Biochemist: The target is a lipocalin-like domain-containing protein from Saprospirales, with this sequence: MIMKYQLILLALIALSSCQKANDKNPMLYGKWQGTEWLIMDKPSDIDASQVHFEFKEEGAYSASFGSQNQSGIWRTDKDKLYTTETGKQEIMVKLLKVDAAVLEFEMNRGGQKEILKLAKQ

The starting nanobody, numbered sequentially rather than by an antibody scheme, is: QVQLVESGGGLVQPGGSLRLSCAASGSSLLIDIMGWYRQAPGEQRESVASMARDGTANYADSVKGRFTISRDNAKNTVALQMNSLKPEDTAVYYCHALVEIIGFVLDYWGQGTQVTVSS

Structure prediction before any mutation:
């Protein structure tokens, strides 16, 4: 009984959040392919072209890295992009650049600054 | 790409010892897990030992007490001390590195080094 009502409440909250997320940063809408991956501001040997993202207006996203795939929901808050893969915890990246052609994510992994650059498809 | 270079394989008699070493070269990429897999002819590749950055190690049951994994995070190197070797330890041993980044899991593999335990 109680678990049934909790599931209904969570579903309603999720639907409302998806609707609100669609209005945050429309420059991200569409498909993106990686172009360069920097580690500590230097080119790396990571093949960024294997990375793809798609951000949809309804707040869904999909992404791939080679044969690996993920999908879930996304939202922005100012210069921060949040993604939540279905069944997993939310992660945040900093948006260094967002325009009609270019998207740049900044990440910190174990104290190392990393930047993934992407181009609009 | 991260390149993993193994060394230390060879031919040894039962009861002998070998030490495998592996270095990640060509990148300062932070590696989450380093370890060793092995594959005998006609068999599937199996995990032997692995170590996370915090030093937590995991071993296959068949090697516990005989093999010891160690890792140097600053050098991105991993080693496997193999003692009390048995003929069933004969296999190609592969260095493995795992990187978790933006929710993806990237696996890097060495070319392999042959370990042969035979009298």
């Amino acid at each position: 009984m109680i678990m049934k009502y909790q599931l209904i409440l969570l579903a309603l909250i999720a639907l409302s959040s998806c609707q609100k997320a669609n209005d945050k940063n429309p420059m991200l809408y569409g498909k993106w392919q990686g172009t360069e991956w920097l580690i500590m501001d230097k080119p790396s040997d990571i093949d960024a072209s294997q990375v793809h993202f798609e951000f949809k207006e309804e707040g869904a996203y999909s992404a791939s890295f080679g044969s690996q795939n993920q999908s879930g929901i996304w939202r922005t808050d100012k210069d921060k992009l949040y993604t939540t893969e279905t069944g997993k915890q939310e992660i945040m990246v900093k948006l260094l650049k967002v325009d009609a052609a270019v998207l740049e994510f900044e990440m910190n992994r174990g104290g190392q600054k990393e930047i993934l650059k992407l181009a609009k498809q | 790409q991260v390149q993993l270079v193994e060394s230390g394989g060879g031919l040894v008699q039962p009861g002998g010892s070998l030490r495998l070493s592996c270095a990640a070269s060509g990148s300062s990429l932070l590696i989450d897990i380093m370890g060793w897999y092995r594959q005998a002819p006609g068999e599937q590749r199996e995990s032997v030992a692995s170590m996370a950055r915090d030093g937590t190690a995991n071993y296959a049951d068949s090697v516990k007490g005989r093999f010891t994994i160690s890792r140097d995070n600053a050098k991105n190197t991993v080693a496997l001390q193999m003692n009390s070797l048995k003929p069933e330890d004969t296999a190609v041993y592969y260095c493995h590195a795992l990187v978790e980044i933006i929710g993806f899991v990237l696996d890097y593999w060495g070319q392999g080094t042959q370990v042969t335990v035979s009298s």

Structural biologist: All the complexes are computed models, so every structure and binding outcome is a prediction rather than a measurement.

Biochemist: What does Gly103→Leu do in the binder's CDR3?

Structural biologist: This candidate underperforms the starting design in silico. Glycine only grazes the target, whereas leucine reaches target Phe53, Thr83, Ile91, Val93 and Phe105. But the pose shifts, and binder Ile102 trades target Trp37 and Phe53 for other partners, which may cancel the benefit. The starting design remains the template.

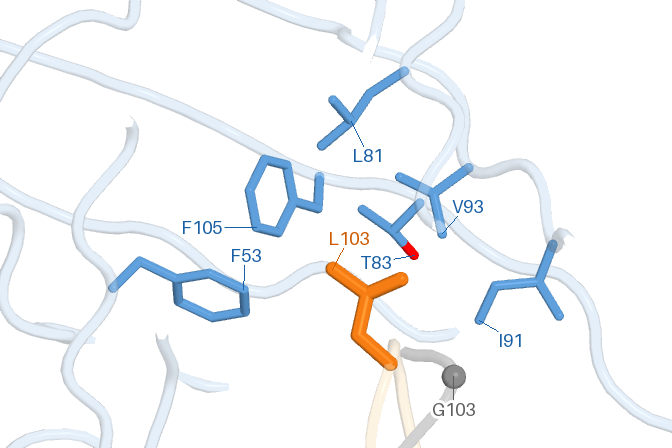
Gly103→Leu near target Phe53, Ile91 and Val93, with the old binder overlaid on the new pose, the old side chain gray, the new orange and target residues blue. Throughout, dashed lines are the polar contacts of just the one model drawn; the text counts only contacts that most of the models share.

Biochemist: And Leu30→Met, in CDR1?

Structural biologist: It ties with the template in silico. Both residues lie against target Arg109 and Gly110 and make a backbone hydrogen bond to Arg109. Methionine also reaches target Gln112, with no evident benefit, so leucine stays.

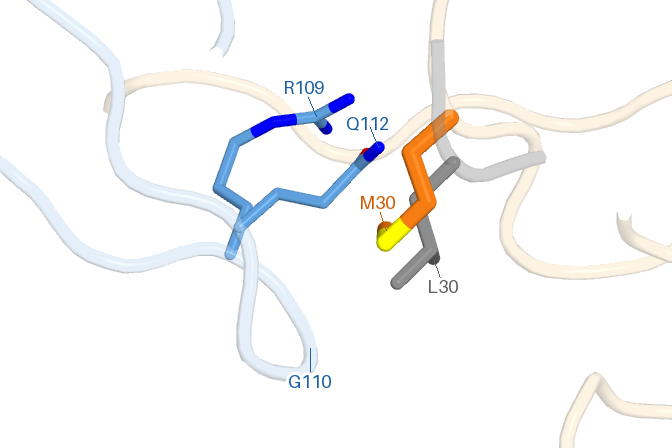
Leu30→Met beside target Arg109, Gly110 and Gln112.

Biochemist: What about Asp32→Asn, also in CDR1?

Structural biologist: Predicted performance is about the same. Aspartate forms a salt bridge with target Arg109, which neutral asparagine merely brushes. The charge pair seems dispensable here, though the template keeps it.

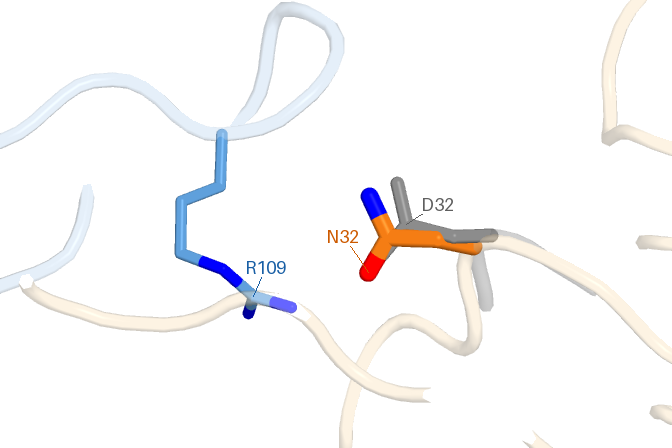
Asp32→Asn with target Arg109.

Biochemist: How does Glu100→Asp fare in CDR3?

Structural biologist: It makes no real difference in silico. Either residue makes a backbone hydrogen bond to target Arg109, so side-chain length probably matters little. Glutamate stays.

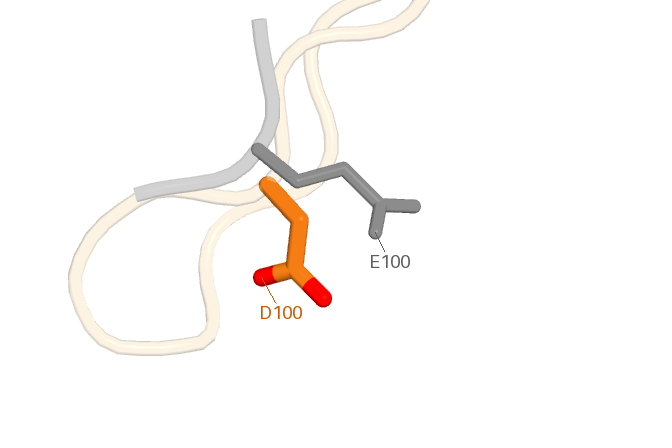
Glu100→Asp, with no target residue close enough to draw.

Biochemist: And Phe104→Leu, further along that loop?

Structural biologist: That outperforms the template in silico and replaces it. Phenylalanine lies across target Ala63, Ser64, Phe65, Gln68 and Gln70. Leucine gives up Phe65 and Gln68 but reaches Phe53. The pose shifts too: binder Leu29 gains target Trp37, Ile101 gains target Met107, and Ile102 leaves Trp37 and meets target Val93. The smaller hydrophobic side chain may let the loop settle better.

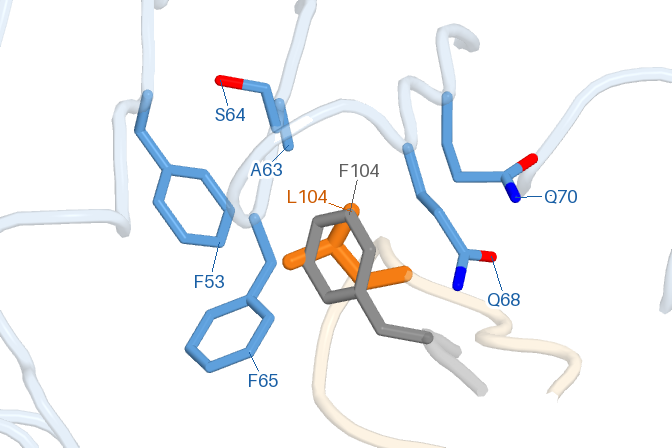
Phe104→Leu among target Phe53, Ala63, Phe65 and Gln70.

Biochemist: What does Leu30→Met do on this template?

Structural biologist: The two come out level in silico. Methionine keeps the contact and backbone hydrogen bond with target Arg109, while exchanging target Gly110 for Gln112. Leucine is retained.

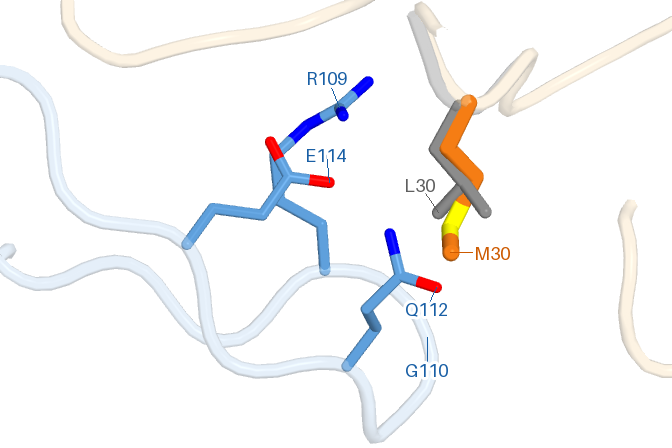
Leu30→Met near target Arg109, Gly110, Gln112 and Glu114.

Biochemist: And Asp32→Thr?

Structural biologist: It underperforms badly in silico and is dropped. The complex is too uncertain to show what replaces the salt bridge to target Arg109. Asparagine lost that bridge harmlessly on the earlier template, so charge alone is an unlikely explanation. Threonine's branching close to the backbone might disturb CDR1.

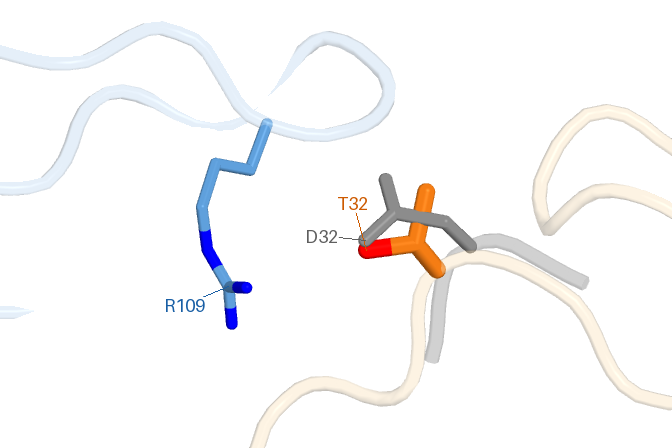
Asp32→Thr with target Arg109.

Biochemist: What happens with Ile102→Arg in CDR3?

Structural biologist: The candidate underperforms by a wide margin in silico. Isoleucine sits against target Leu81, Thr83, Val93 and Phe105. Arginine ends up in a different pose, touching target Ile39 and Ile46, hydrogen-bonding to Gln112 and forming a salt bridge with Glu114, but also nearing the like charge of Arg109. The largely hydrophobic original site probably cannot accommodate a charge, so the mutation is discarded.

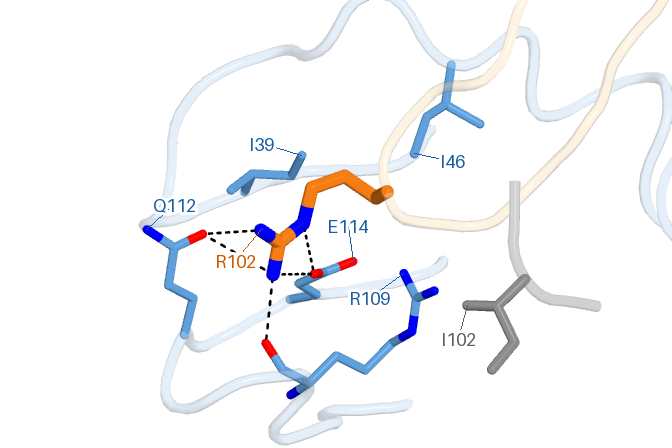
Ile102→Arg near target Arg109, Gln112 and Glu114, with the old binder overlaid on the new pose.

Biochemist: And Val99→Tyr, near the start of CDR3?

Structural biologist: In silico it underperforms severely, and valine stays. Valine only skims target Arg109, and the tyrosine variant has no reliable placement. The contacts don't explain this, though a bulky ring might disrupt the loop's shape.

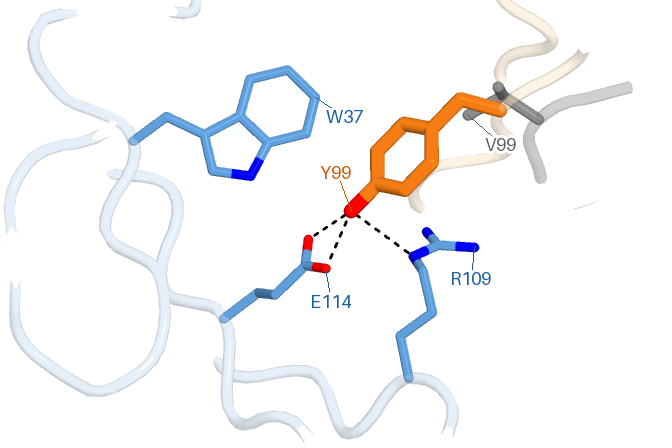
Val99→Tyr near target Trp37, Arg109 and Glu114.

Biochemist: How about Ile102→Phe?

Structural biologist: This one outperforms in silico and becomes the template. Phenylalanine keeps isoleucine's contact with target Phe105 and exchanges the rest for target Trp37, Glu106, Met107, Glu114, Ile115 and Leu116. Binder Ile101 gains target Glu114 and binder Val105 gains target Glu85, while binder Glu100 and Gly103 lose backbone hydrogen bonds and Leu104 leaves target Ala63. A broad ring among aromatic and aliphatic neighbours plausibly outweighs those losses.

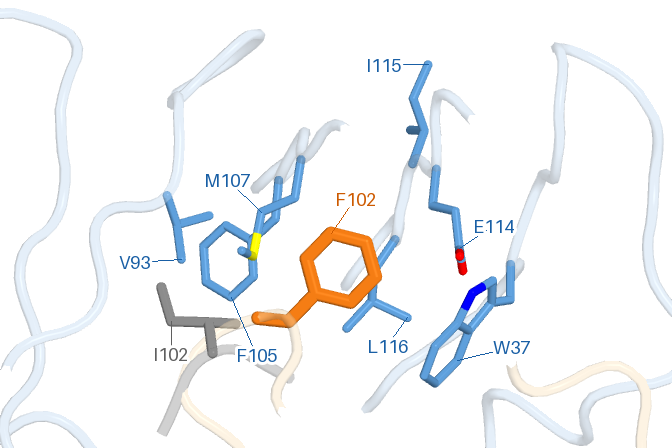
Ile102→Phe among target Trp37, Phe105, Met107 and Leu116.

Biochemist: What does Leu106→Tyr do in CDR3?

Structural biologist: It heavily underperforms the template in silico. Leucine rests against target Phe65 and Gln68, while tyrosine yields no trustworthy arrangement. Its larger, polar-tipped ring may fit poorly there, and leucine is kept.

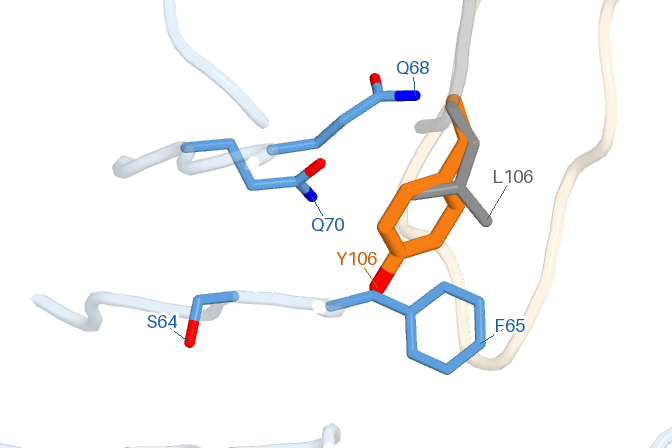
Leu106→Tyr overlaid on the earlier design's pose, near target Phe65 and Gln68.

Biochemist: And Ser28→Leu, in CDR1?

Structural biologist: The mutation underperforms in silico and is left out. Serine hydrogen-bonds to target Asp45 through both side chain and backbone, whereas leucine just grazes Asp45 and Ile39. Binder Gly103 also loses a backbone bond to target Tyr61, and binder Val105 leaves target Glu85. A small hydrogen-bond donor seems better suited to that acidic loop residue.

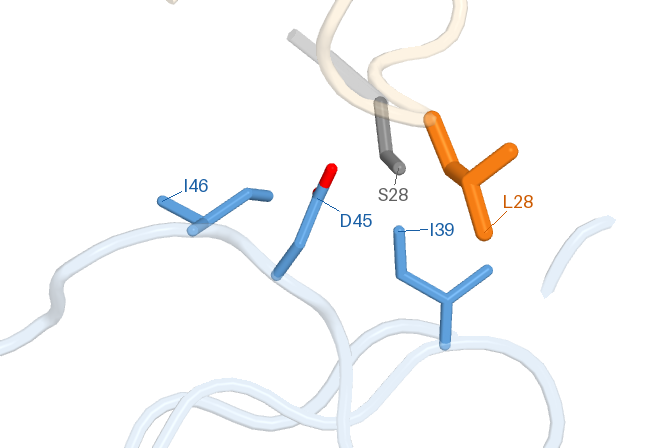
Ser28→Leu beside target Ile39, Asp45 and Ile46.

Biochemist: What about Phe102→Ser?

Structural biologist: Serine underperforms phenylalanine in silico. It touches only target Val93, abandoning the ring's whole site, and binder Ile101 loses target Glu114. The backbone hydrogen bonds of binder Glu100 and Gly103 that were lost with phenylalanine return, but apparently cannot replace the hydrophobic burial. Phenylalanine stays.

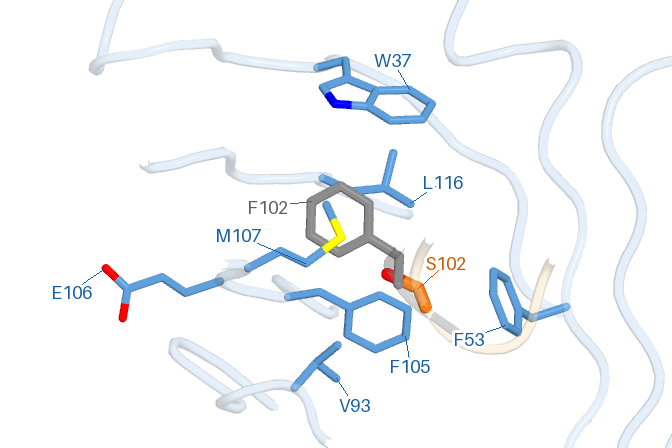
Phe102→Ser with target Trp37, Val93, Phe105 and Met107.

Biochemist: And Asp107→Asn, toward the end of CDR3?

Structural biologist: The candidate matches the template in silico, and aspartate remains. The backbone hydrogen bond to target Gln68 persists without the charge. Binder Gly103 loses its bond to target Tyr61 at no apparent cost.

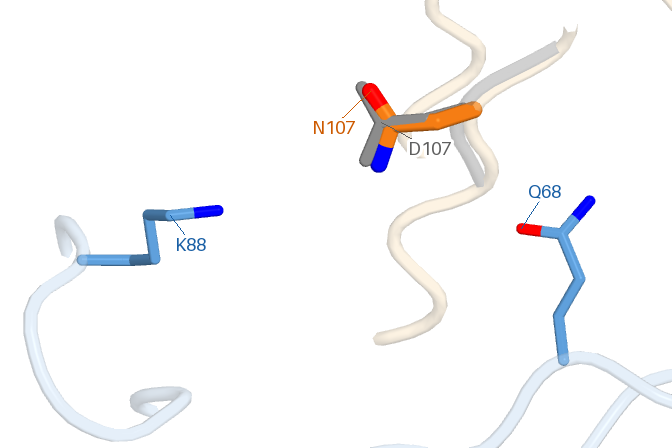
Asp107→Asn near target Gln68 and Lys88.

Biochemist: How does Gly103→Leu fare on the present template?

Structural biologist: Here it outperforms in silico and is carried forward. Glycine offers backbone hydrogen bonds to target Tyr61 and Gln70. Leucine keeps the latter and nestles among target Phe53, Leu81, Thr83, Ile91, Met92 and Val93, though binder Val105 loses target Glu85. The same mutation hurt the starting design, so binder Phe102, Leu104 or both probably position the loop to use this patch. The comparisons don't separate their roles.

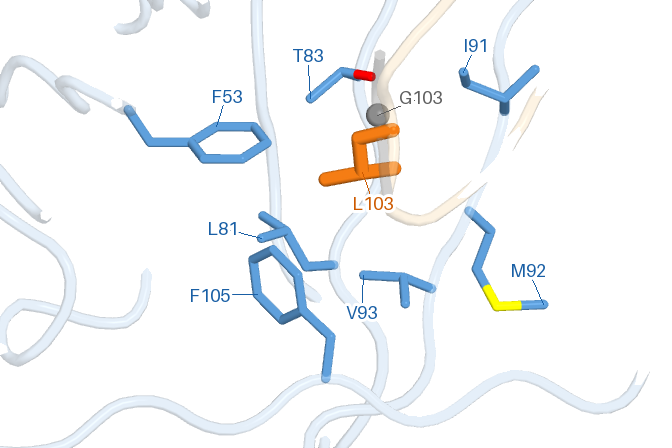
Gly103→Leu among target Phe53, Leu81, Ile91 and Val93.

Biochemist: And Phe102→Gly?

Structural biologist: It underperforms drastically in silico and is rejected. The ring that lay against target Trp37, Phe105 and Met107 is gone, and no dependable pose emerges. Glycine probably both empties the site and loosens the loop.

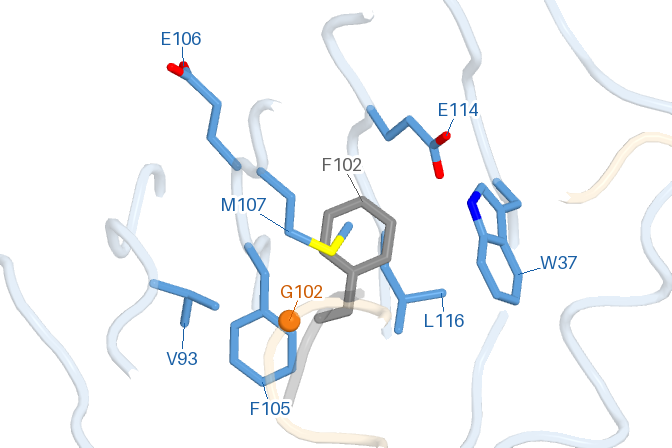
Phe102→Gly with target Trp37, Phe105, Met107 and Leu116.

Biochemist: What does Val99→Leu do?

Structural biologist: Leucine underperforms valine in silico, so the template stands. Both make only glancing contact with target Arg109. Elsewhere, binder Arg53 approaches that like-charged residue, Ser28 loses its backbone bond to target Asp45, and Ile101 loses target Glu114. Extra bulk may therefore act indirectly on the loops, which would also fit the tyrosine result.

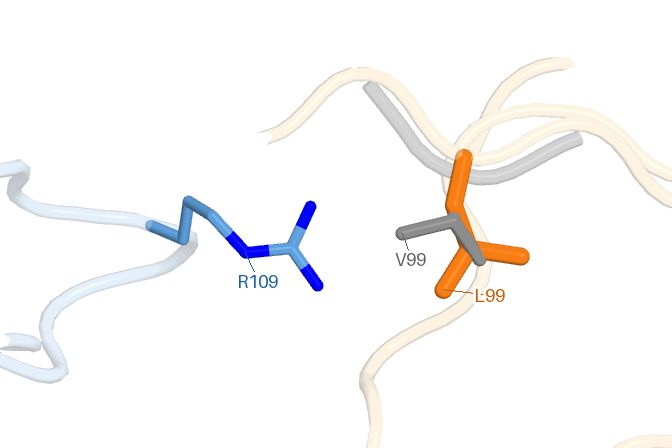
Val99→Leu with target Arg109.

Biochemist: And Leu106→Gln?

Structural biologist: In silico, this candidate greatly underperforms and is set aside. Leucine lies against target Phe65 and Gln68, but the glutamine variant cannot be placed with confidence. Together with tyrosine, this suggests the position needs a nonpolar side chain of moderate size.

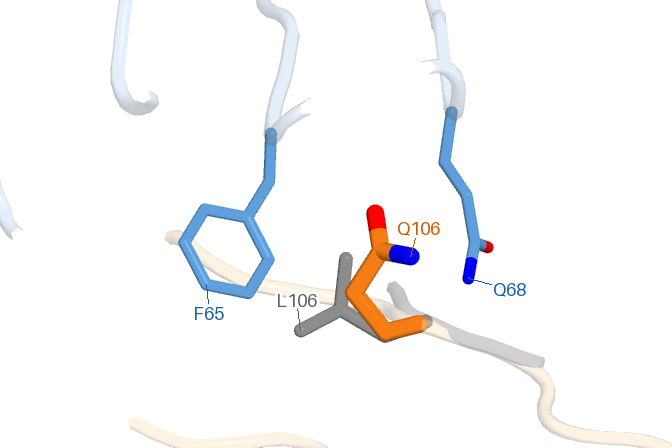
Leu106→Gln overlaid on the earlier design's pose, beside target Phe65 and Gln68.

Biochemist: Which design is best overall?

Structural biologist: The one combining Ile102→Phe, Gly103→Leu and Phe104→Leu. It far outperforms the start in silico, and its interface is confidently predicted. Its sequence is: QVQLVESGGGLVQPGGSLRLSCAASGSSLLIDIMGWYRQAPGEQRESVASMARDGTANYADSVKGRFTISRDNAKNTVALQMNSLKPEDTAVYYCHALVEIFLLVLDYWGQGTQVTVSS

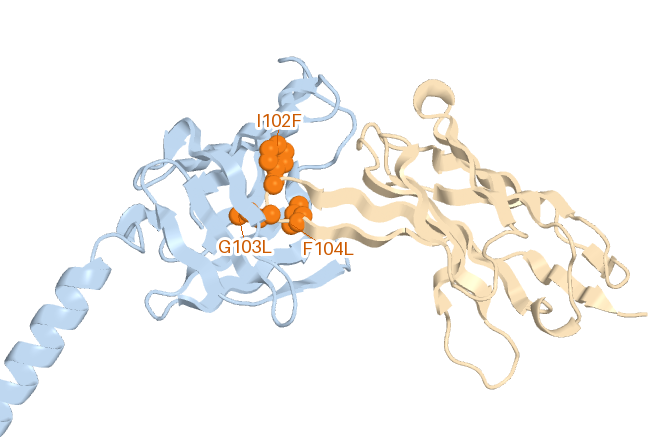
The final complex, with the target pale blue, the binder pale orange and the side chains that differ from the start as orange spheres.

Biochemist: What does this target want from a binder?

Structural biologist: The predictions favor a hydrophobic CDR3 laid against the target's strands. At binder position 102 they prefer an aromatic ring, meeting target Trp37, Phe105, Met107 and Leu116. They favor leucine at 104, which finally contacts target Val51, Phe53 and Phe65, and leucine at 103 against target Phe53, Leu81, Ile91 and Val93, though only with the neighbouring mutations in place. Binder Leu106 covers target Phe65, and backbone hydrogen bonds to target Gln68 and Gln70 accompany this packing.

In CDR1, they favor a small donor like Ser28 facing target Asp45. Binder Asp32 pairs with target Arg109, although asparagine did as well on the starting template. Conservative swaps at binder positions 30, 100 and 107 change little. The models argue against charged or tiny residues at 102, tyrosine or glutamine at 106, enlarging Val99, threonine at 32 and leucine at 28.